# Minibinder variants against a bacterial polymerase nucleotidyl transferase domain-containing protein

Target sequence: MLVSKHTVLSGAKRNQADKISQEFANNVRKKLGNRIKQIILFGSRARGDFYEGSDYDILIVLNKREKDFQEVILDESVEIMNKYYALIGCIVCDEKEWERKKRFPLGLNILKEGFEL

Starting binder sequence: PSLKEHQEQLKQLAAYLAKLHDLIDRGAANREILEFARFIRRKIKKMKLYPETKEKAIAFIEYVEEKFEELVEEEEAQ

All structures and binding changes described here are computed predictions rather than measurements.

## Lys11→Leu/His21→Lys

With Lys11→Leu/His21→Lys, binding is predicted to be much stronger than in the starting design. Both positions lie in the binder's first helix. Leu11 keeps the contact that lysine made with target Tyr85 and also reaches Asn82. Lys21, like the histidine, rests against target Leu74 and Asp75, but adds contact with Glu71 and a salt bridge to Asp75. Nonpolar packing and charge pairing may each contribute, although this mutant cannot separate them. It becomes the parent, the best design so far, on which further mutations are made.

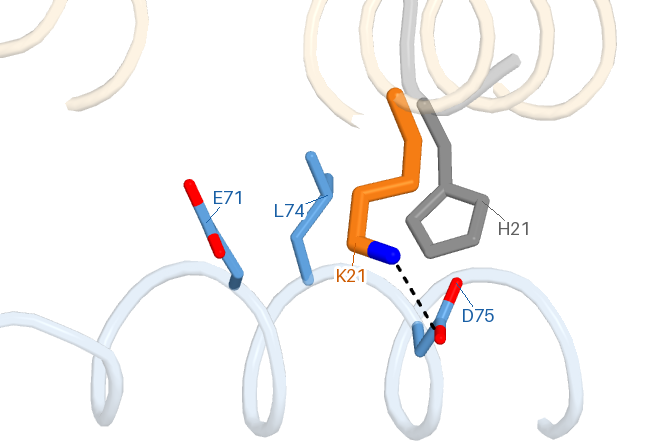
His21→Lys, with the old side chain in gray, the new one in orange, and target Glu71, Leu74 and Asp75 in blue. In every panel, a dashed line is a polar contact in that particular model; the text counts only contacts that most of the models share.

## Lys21→Thr

With Lys21→Thr, the binder is expected to rank alongside the parent. Threonine still touches target Leu74 and Asp75 but gives up the salt bridge and the Glu71 contact, and binder Asp25 now lies near the similarly charged target Asp75. These changes cost little, which suggests that a salt bridge from position 21 is dispensable. The parent keeps Lys21.

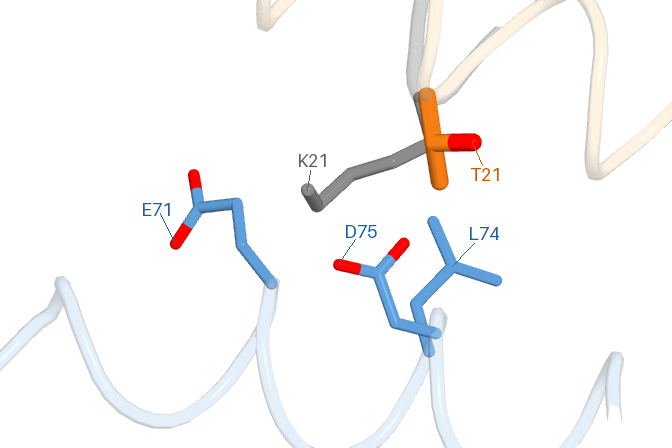
Lys21→Thr beside target Glu71, Leu74 and Asp75.

## Leu17→Val

Against the target, the Leu17→Val mutant is predicted to perform worse than the parent. Either side chain at this first-helix position meets target Leu74 and Val78, so the contacts alone do not explain the decline. Valine is shorter and less favorable in a helix, and it may fill this hydrophobic site less snugly. Leu17 stays.

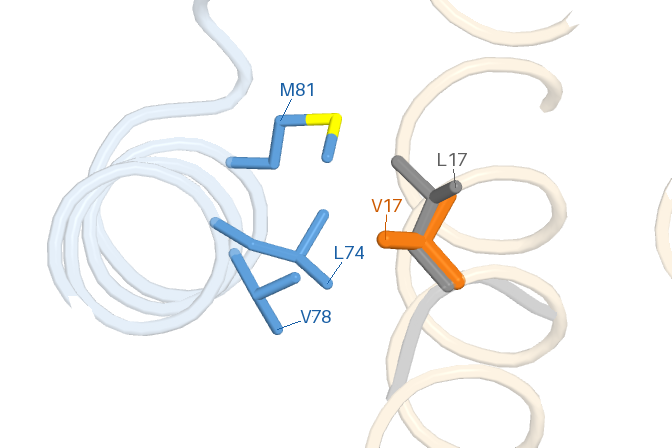
Leu17→Val with target Leu74, Val78 and Met81.

## Leu11→Arg/Lys21→Arg

Leu11→Arg/Lys21→Arg is predicted to weaken binding. Arg11 forms a hydrogen bond to target Tyr85 but loses leucine's contact with Asn82. Arg21 reproduces the lysine's contacts with target Glu71, Leu74 and Asp75, including the salt bridge. The altered contacts make position 11 the more plausible cause, though neither mutation is tested alone. Neither is carried forward.

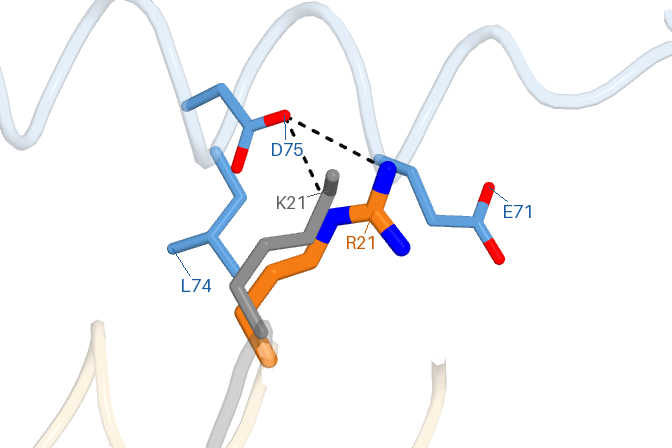
Lys21→Arg facing target Glu71, Leu74 and Asp75.

## Tyr63→Phe

Tyr63→Phe is expected to leave the binder level with the parent. Removing the hydroxyl from this third-helix residue ends its hydrogen bond to target Gln70, and the ring now lies against Phe69, Ile73 and Val92 as well as Gln70. Binder Lys67 also gains a salt bridge to target Glu71 and a hydrogen bond to the backbone of the target's own Lys67. These gains may simply offset the lost bond. The parent retains Tyr63.

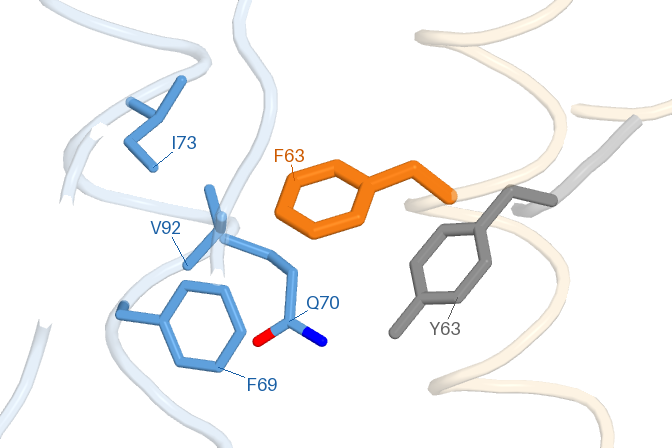
Tyr63→Phe among target Phe69, Gln70, Ile73 and Val92.

## Thr53→Phe

The Thr53→Phe mutant is predicted to perform far worse than the parent. Thr53, in the binder's third helix, hydrogen-bonds to target Asp55 and fits against both Asp55 and Leu87. Phenylalanine has no hydroxyl for that bond, and its ring is probably too large for the space. The mutant cannot be placed reliably on the target, so its contacts are unknown, and it is set aside.

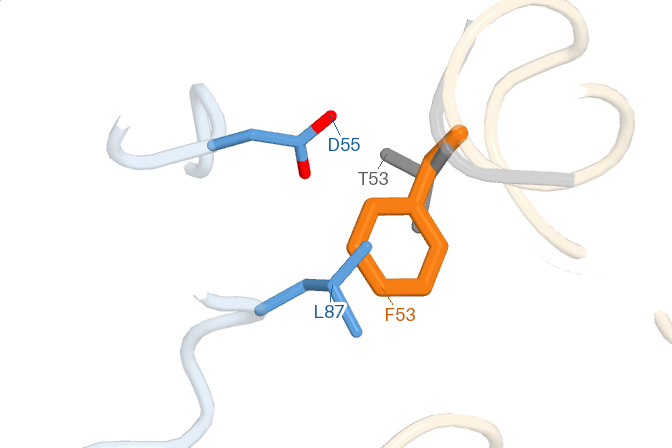
Thr53→Phe laid onto the parent's pose, with target Asp55 and Leu87.

## Ala18→Tyr/Lys21→His

Predicted binding weakens with Ala18→Tyr/Lys21→His. In the first helix, Ala18 only grazes target Val78, and the much larger tyrosine finds no consistent partner. His21 remains against target Leu74 and Asp75, but it trades the Asp75 salt bridge for a hydrogen bond and loses Glu71. Since threonine tolerates similar losses, the missing salt bridge is unlikely to be the whole explanation. Either mutation could be responsible, and both are dropped.

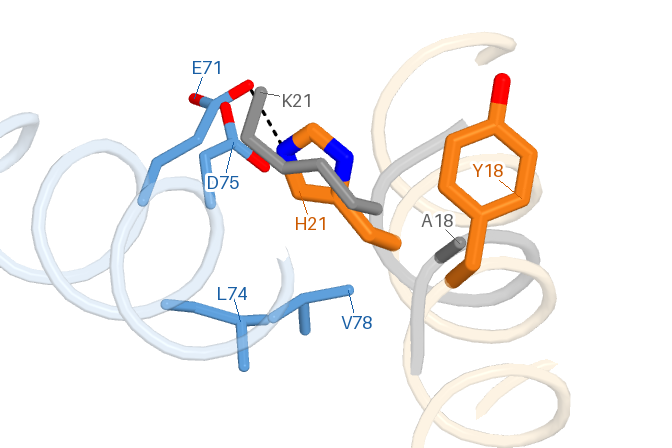
Ala18→Tyr/Lys21→His with target Glu71, Leu74, Asp75 and Val78.

## Thr53→Tyr

With Thr53→Tyr, the binder is expected to rank far below the parent. No dependable binding arrangement emerges for this mutant. Tyrosine does carry a hydroxyl, but at the far end of a bulky ring, where it is unlikely to replace threonine's bond to target Asp55. As with phenylalanine, crowding near target Asp55 and Leu87 is a reasonable inference. Thr53 is kept.

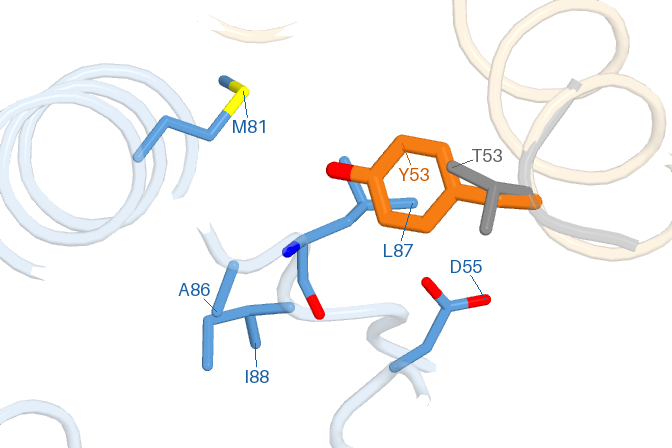
Tyr replacing Thr53, laid onto the parent's pose near target Asp55, Met81, Ala86, Leu87 and Ile88.

## Leu3→Glu

Against the target, the Leu3→Glu mutant is modelled as performing far worse than the parent. Leu3, near the start of the first helix, leans on target Glu52. Glutamate would replace that nonpolar surface with a negative charge beside an acidic residue. Repulsion is a plausible cause, but the mutant's placement is too uncertain to confirm it. Leu3 remains.

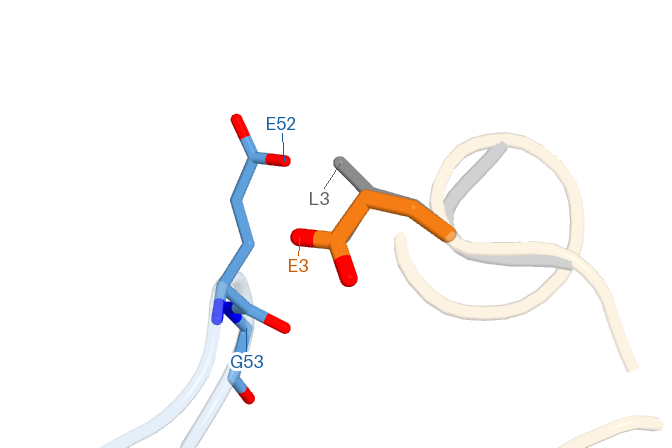
Leu3→Glu superimposed on the parent's pose, beside target Glu52 and Gly53.

## Leu13→Met/Glu52→Phe

Leu13→Met/Glu52→Phe is predicted to make binding much weaker. In the parent, Leu13 of the first helix contacts target Met81, while binder Glu52 in the third helix only brushes target Tyr51 and Asp55. The mutations put a more flexible side chain at one site and a large nonpolar ring at the other. Without a well-defined complex or either single mutant, the loss cannot be assigned. The parent is unchanged.

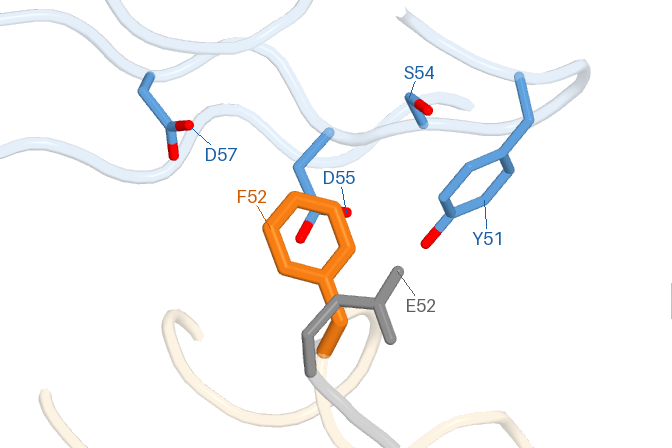
Binder Glu52→Phe laid onto the parent's pose, with target Tyr51, Ser54, Asp55 and Asp57.

## Leu10→Met

With Leu10→Met, the binder is expected to rank far below the parent. Leu10, in the first helix, contacts target Ala86, whereas methionine extends to Met81, Tyr85 and Leu87 as well. Elsewhere, binder Leu17 picks up target Met81, and binder Asp25 comes near the like charge of target Asp75. These mostly added contacts do not account for so large a decline, although leucine's branched, less flexible shape may suit the site better. Leu10 is retained.

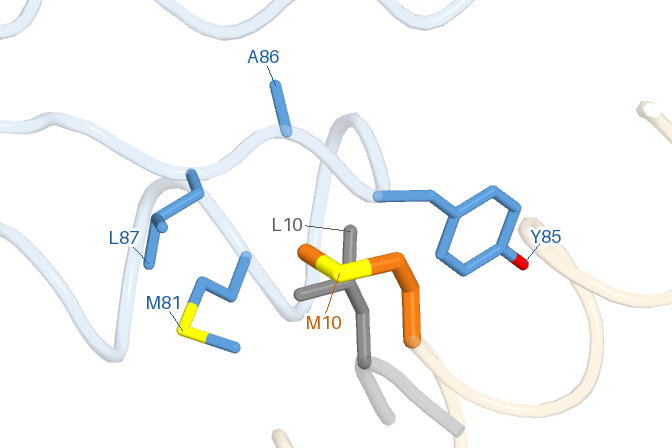
Leu10→Met among target Met81, Tyr85, Ala86 and Leu87.

## Lys21→Asn

The Lys21→Asn mutant is predicted to perform better than the parent. In place of the salt bridge, asparagine hydrogen-bonds to target Asp75 and to the backbone of Glu71, while staying against Glu71 and Leu74. A short amide that engages both backbone and side chain may fit more precisely than a long, mobile lysine. The gain comes even though binder Leu13 loses target Met81 and binder Asp25 sits near target Asp75. This mutant becomes the parent.

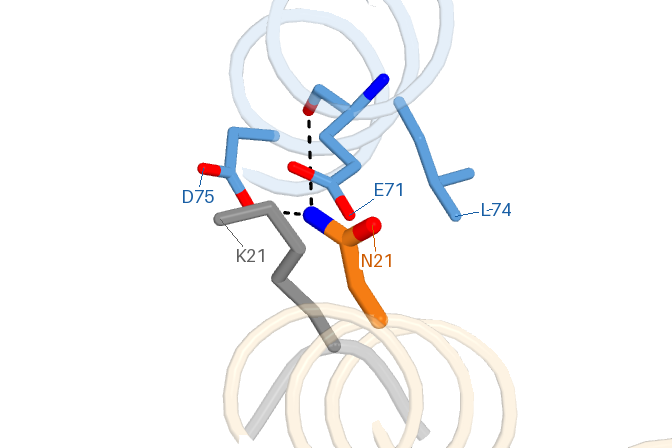
Lys21→Asn next to target Glu71, Leu74 and Asp75.

## Thr53→Glu

Thr53→Glu is expected to make binding much weaker. The mutation removes the hydroxyl that bonds to target Asp55 and would bring a longer, negatively charged side chain next to that aspartate and the nonpolar Leu87. The mutant has no reliable position on the target. Charge repulsion may add to the poor fit inferred for the aromatic replacements, and Thr53 stays.

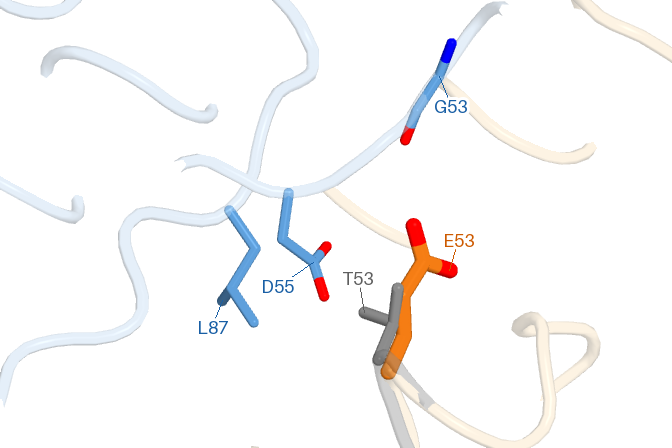
Thr53→Glu overlaid on the parent's pose, with target Gly53, Asp55 and Leu87.

## Leu17→Lys/Glu52→Val

With Leu17→Lys/Glu52→Val, the binder is predicted to rank far below the parent. In the parent, Leu17 rests on target Leu74, and binder Glu52 hydrogen-bonds to target Tyr51 while lying near the like charge of Asp55. Lysine would put a charge on a hydrophobic patch, and valine's side chain cannot make the hydrogen bond. Either could matter, but the modelled complex is too uncertain to show new contacts. Neither mutation is kept.

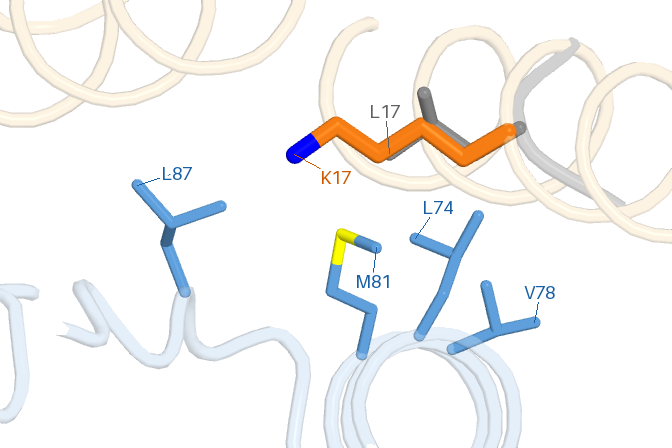
Leu17→Lys laid onto the parent's pose, with target Leu74, Val78, Met81 and Leu87.

## His6→Gln

Against the target, the His6→Gln mutant is computed to fare worse than the parent. His6, in the first helix, makes only marginal contact with target Gly53, and glutamine is similarly peripheral to Gly53 and Asp55. Binder Lys56 loses its contact with target Leu87, although binder Leu13 regains Met81 and binder Asp25 is no longer close to Asp75. These mixed shifts offer no clear explanation. The parent keeps His6.

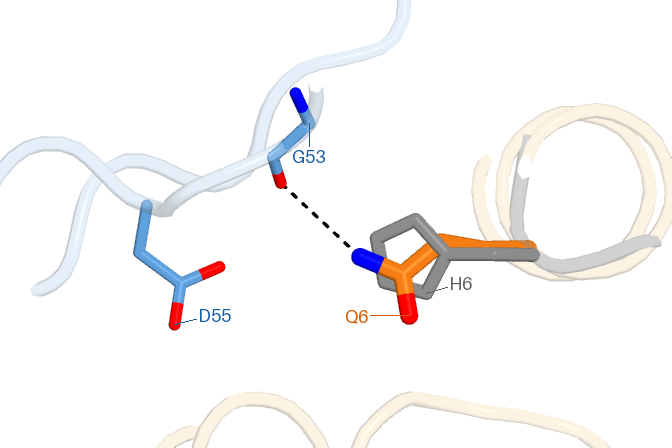
His6→Gln near target Gly53 and Asp55.

## Asp25→Lys

Asp25→Lys is predicted to strengthen binding. Asp25, in the first helix, holds a negative charge close to target Glu71 and Asp75. Lysine instead lies along Glu71 and forms a salt bridge with Asp75, and binder Leu10 and Leu13 both gain contact with target Met81. Turning repulsion into attraction is the simplest explanation. This mutant becomes the parent, carrying Leu11, Asn21 and Lys25.

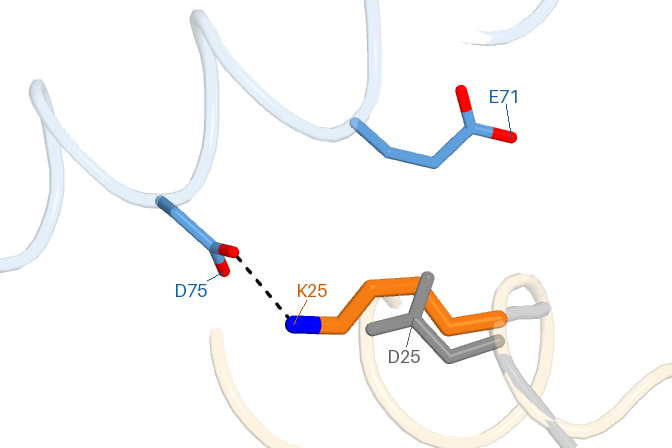
Asp25→Lys opposite target Glu71 and Asp75.

## Asn21→Lys

With Asn21→Lys, the binder is expected to fall below the parent. Lys21 recovers its salt bridge to target Asp75, but asparagine's hydrogen bond to the Glu71 backbone disappears, as does the salt bridge from binder Lys25. Binder Leu10 also loses target Met81, while binder Lys67 gains a hydrogen bond to target Gln70. Lys21 and Lys25 may compete for the same aspartate, yet asparagine is also favored when position 25 is acidic, which points to its own fit. Asn21 is retained.

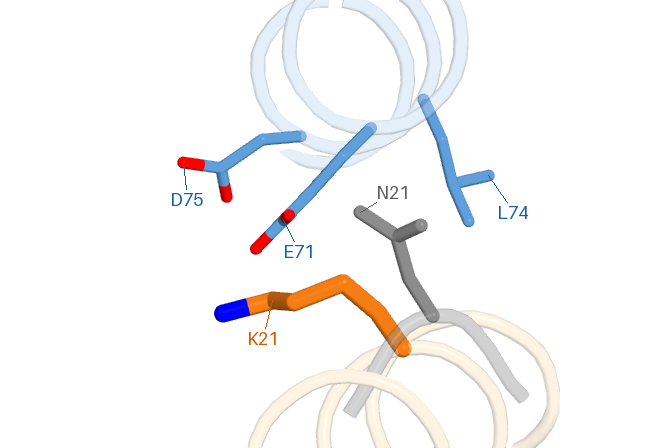
Asn21→Lys with target Glu71, Leu74 and Asp75.

## Thr53→Ile

The Thr53→Ile mutant is predicted to perform worse than the parent. Isoleucine preserves contact with target Asp55 and Leu87 and adds Ser54, but the hydrogen bond to Asp55 is lost. Binder Leu10 separates from target Ala86 and Leu87, and binder Tyr50 loses its bond to the backbone of target Glu52, although binder Glu52 gains contact with target Tyr51. Branching like threonine's may explain why isoleucine costs less than the aromatic or acidic replacements. Thr53 remains.

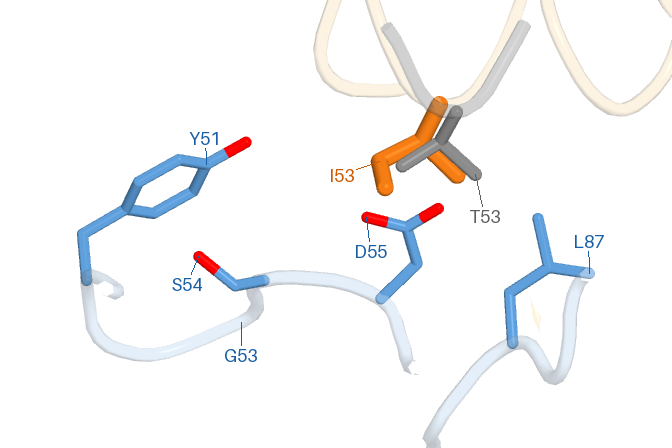
Thr53→Ile among target Tyr51, Gly53, Ser54, Asp55 and Leu87.

## Tyr50→Leu

Tyr50→Leu is predicted to make binding neither stronger nor weaker. Tyr50, in a binder loop, lies against target Tyr51 and Gly53 and hydrogen-bonds to the backbone of target Glu52. Leucine keeps only the Gly53 contact. Elsewhere, binder Lys67 gains a hydrogen bond to target Gln70, and binder Leu10 loses target Leu87. The tyrosine's extra interactions appear either dispensable or compensated. The parent keeps Tyr50.

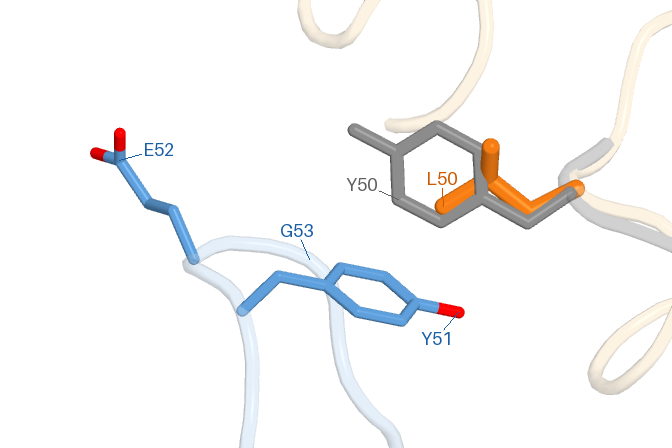
Tyr50→Leu beside target Tyr51, Glu52 and Gly53.

## Lys11→Leu/His21→Asn/Asp25→Lys

The best design overall carries Lys11→Leu/His21→Asn/Asp25→Lys. It is predicted to bind far better than the starting design, and its interface is modelled with confidence.

Final binder sequence: PSLKEHQEQLLQLAAYLAKLNDLIKRGAANREILEFARFIRRKIKKMKLYPETKEKAIAFIEYVEEKFEELVEEEEAQ

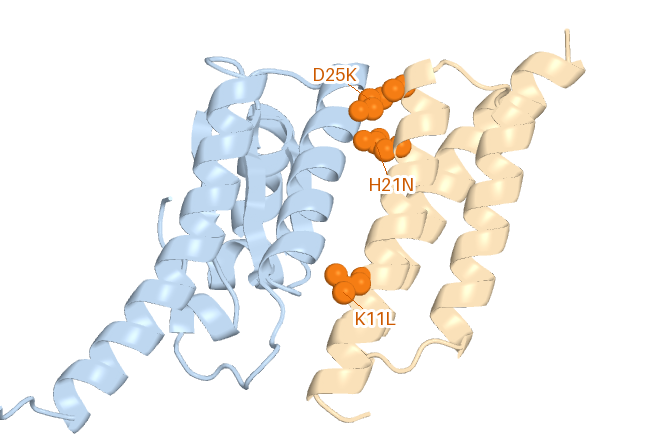
The whole final complex, with the target in pale blue, the binder in pale orange, and binder Leu11, Asn21 and Lys25 as orange spheres.

## What the target wants from a binder

Along the binder's first helix, the predictions favor nonpolar side chains against the target surface running from Leu74 through Met81 to Leu87. Leucine is preferred to methionine at position 10 and to valine at 17, so shape appears to matter as well as hydrophobicity. Leucine also seems to suit positions 11 and 13, though that evidence comes only from double mutants. At position 3, beside target Glu52, leucine is strongly preferred to glutamate.

Opposite target Glu71 and Asp75, the favored pairing is a hydrogen-bonding asparagine at 21 and a positively charged lysine at 25. In the third helix, position 53 is best served by threonine, which is small and can bond to target Asp55. Binder Lys56 pairs with target Asp55 and Asp57, and binder Phe60 covers target Leu74, but neither is tested by mutation. Positions 50 and 63 tolerate leucine and phenylalanine, respectively.

The predictions argue against acidic residues at binder positions 3, 25 and 53, all of which face target carboxylates, and against bulky rings at 53. They also give no reason to pursue extra contacts or salt bridges at the expense of a side chain that already fits.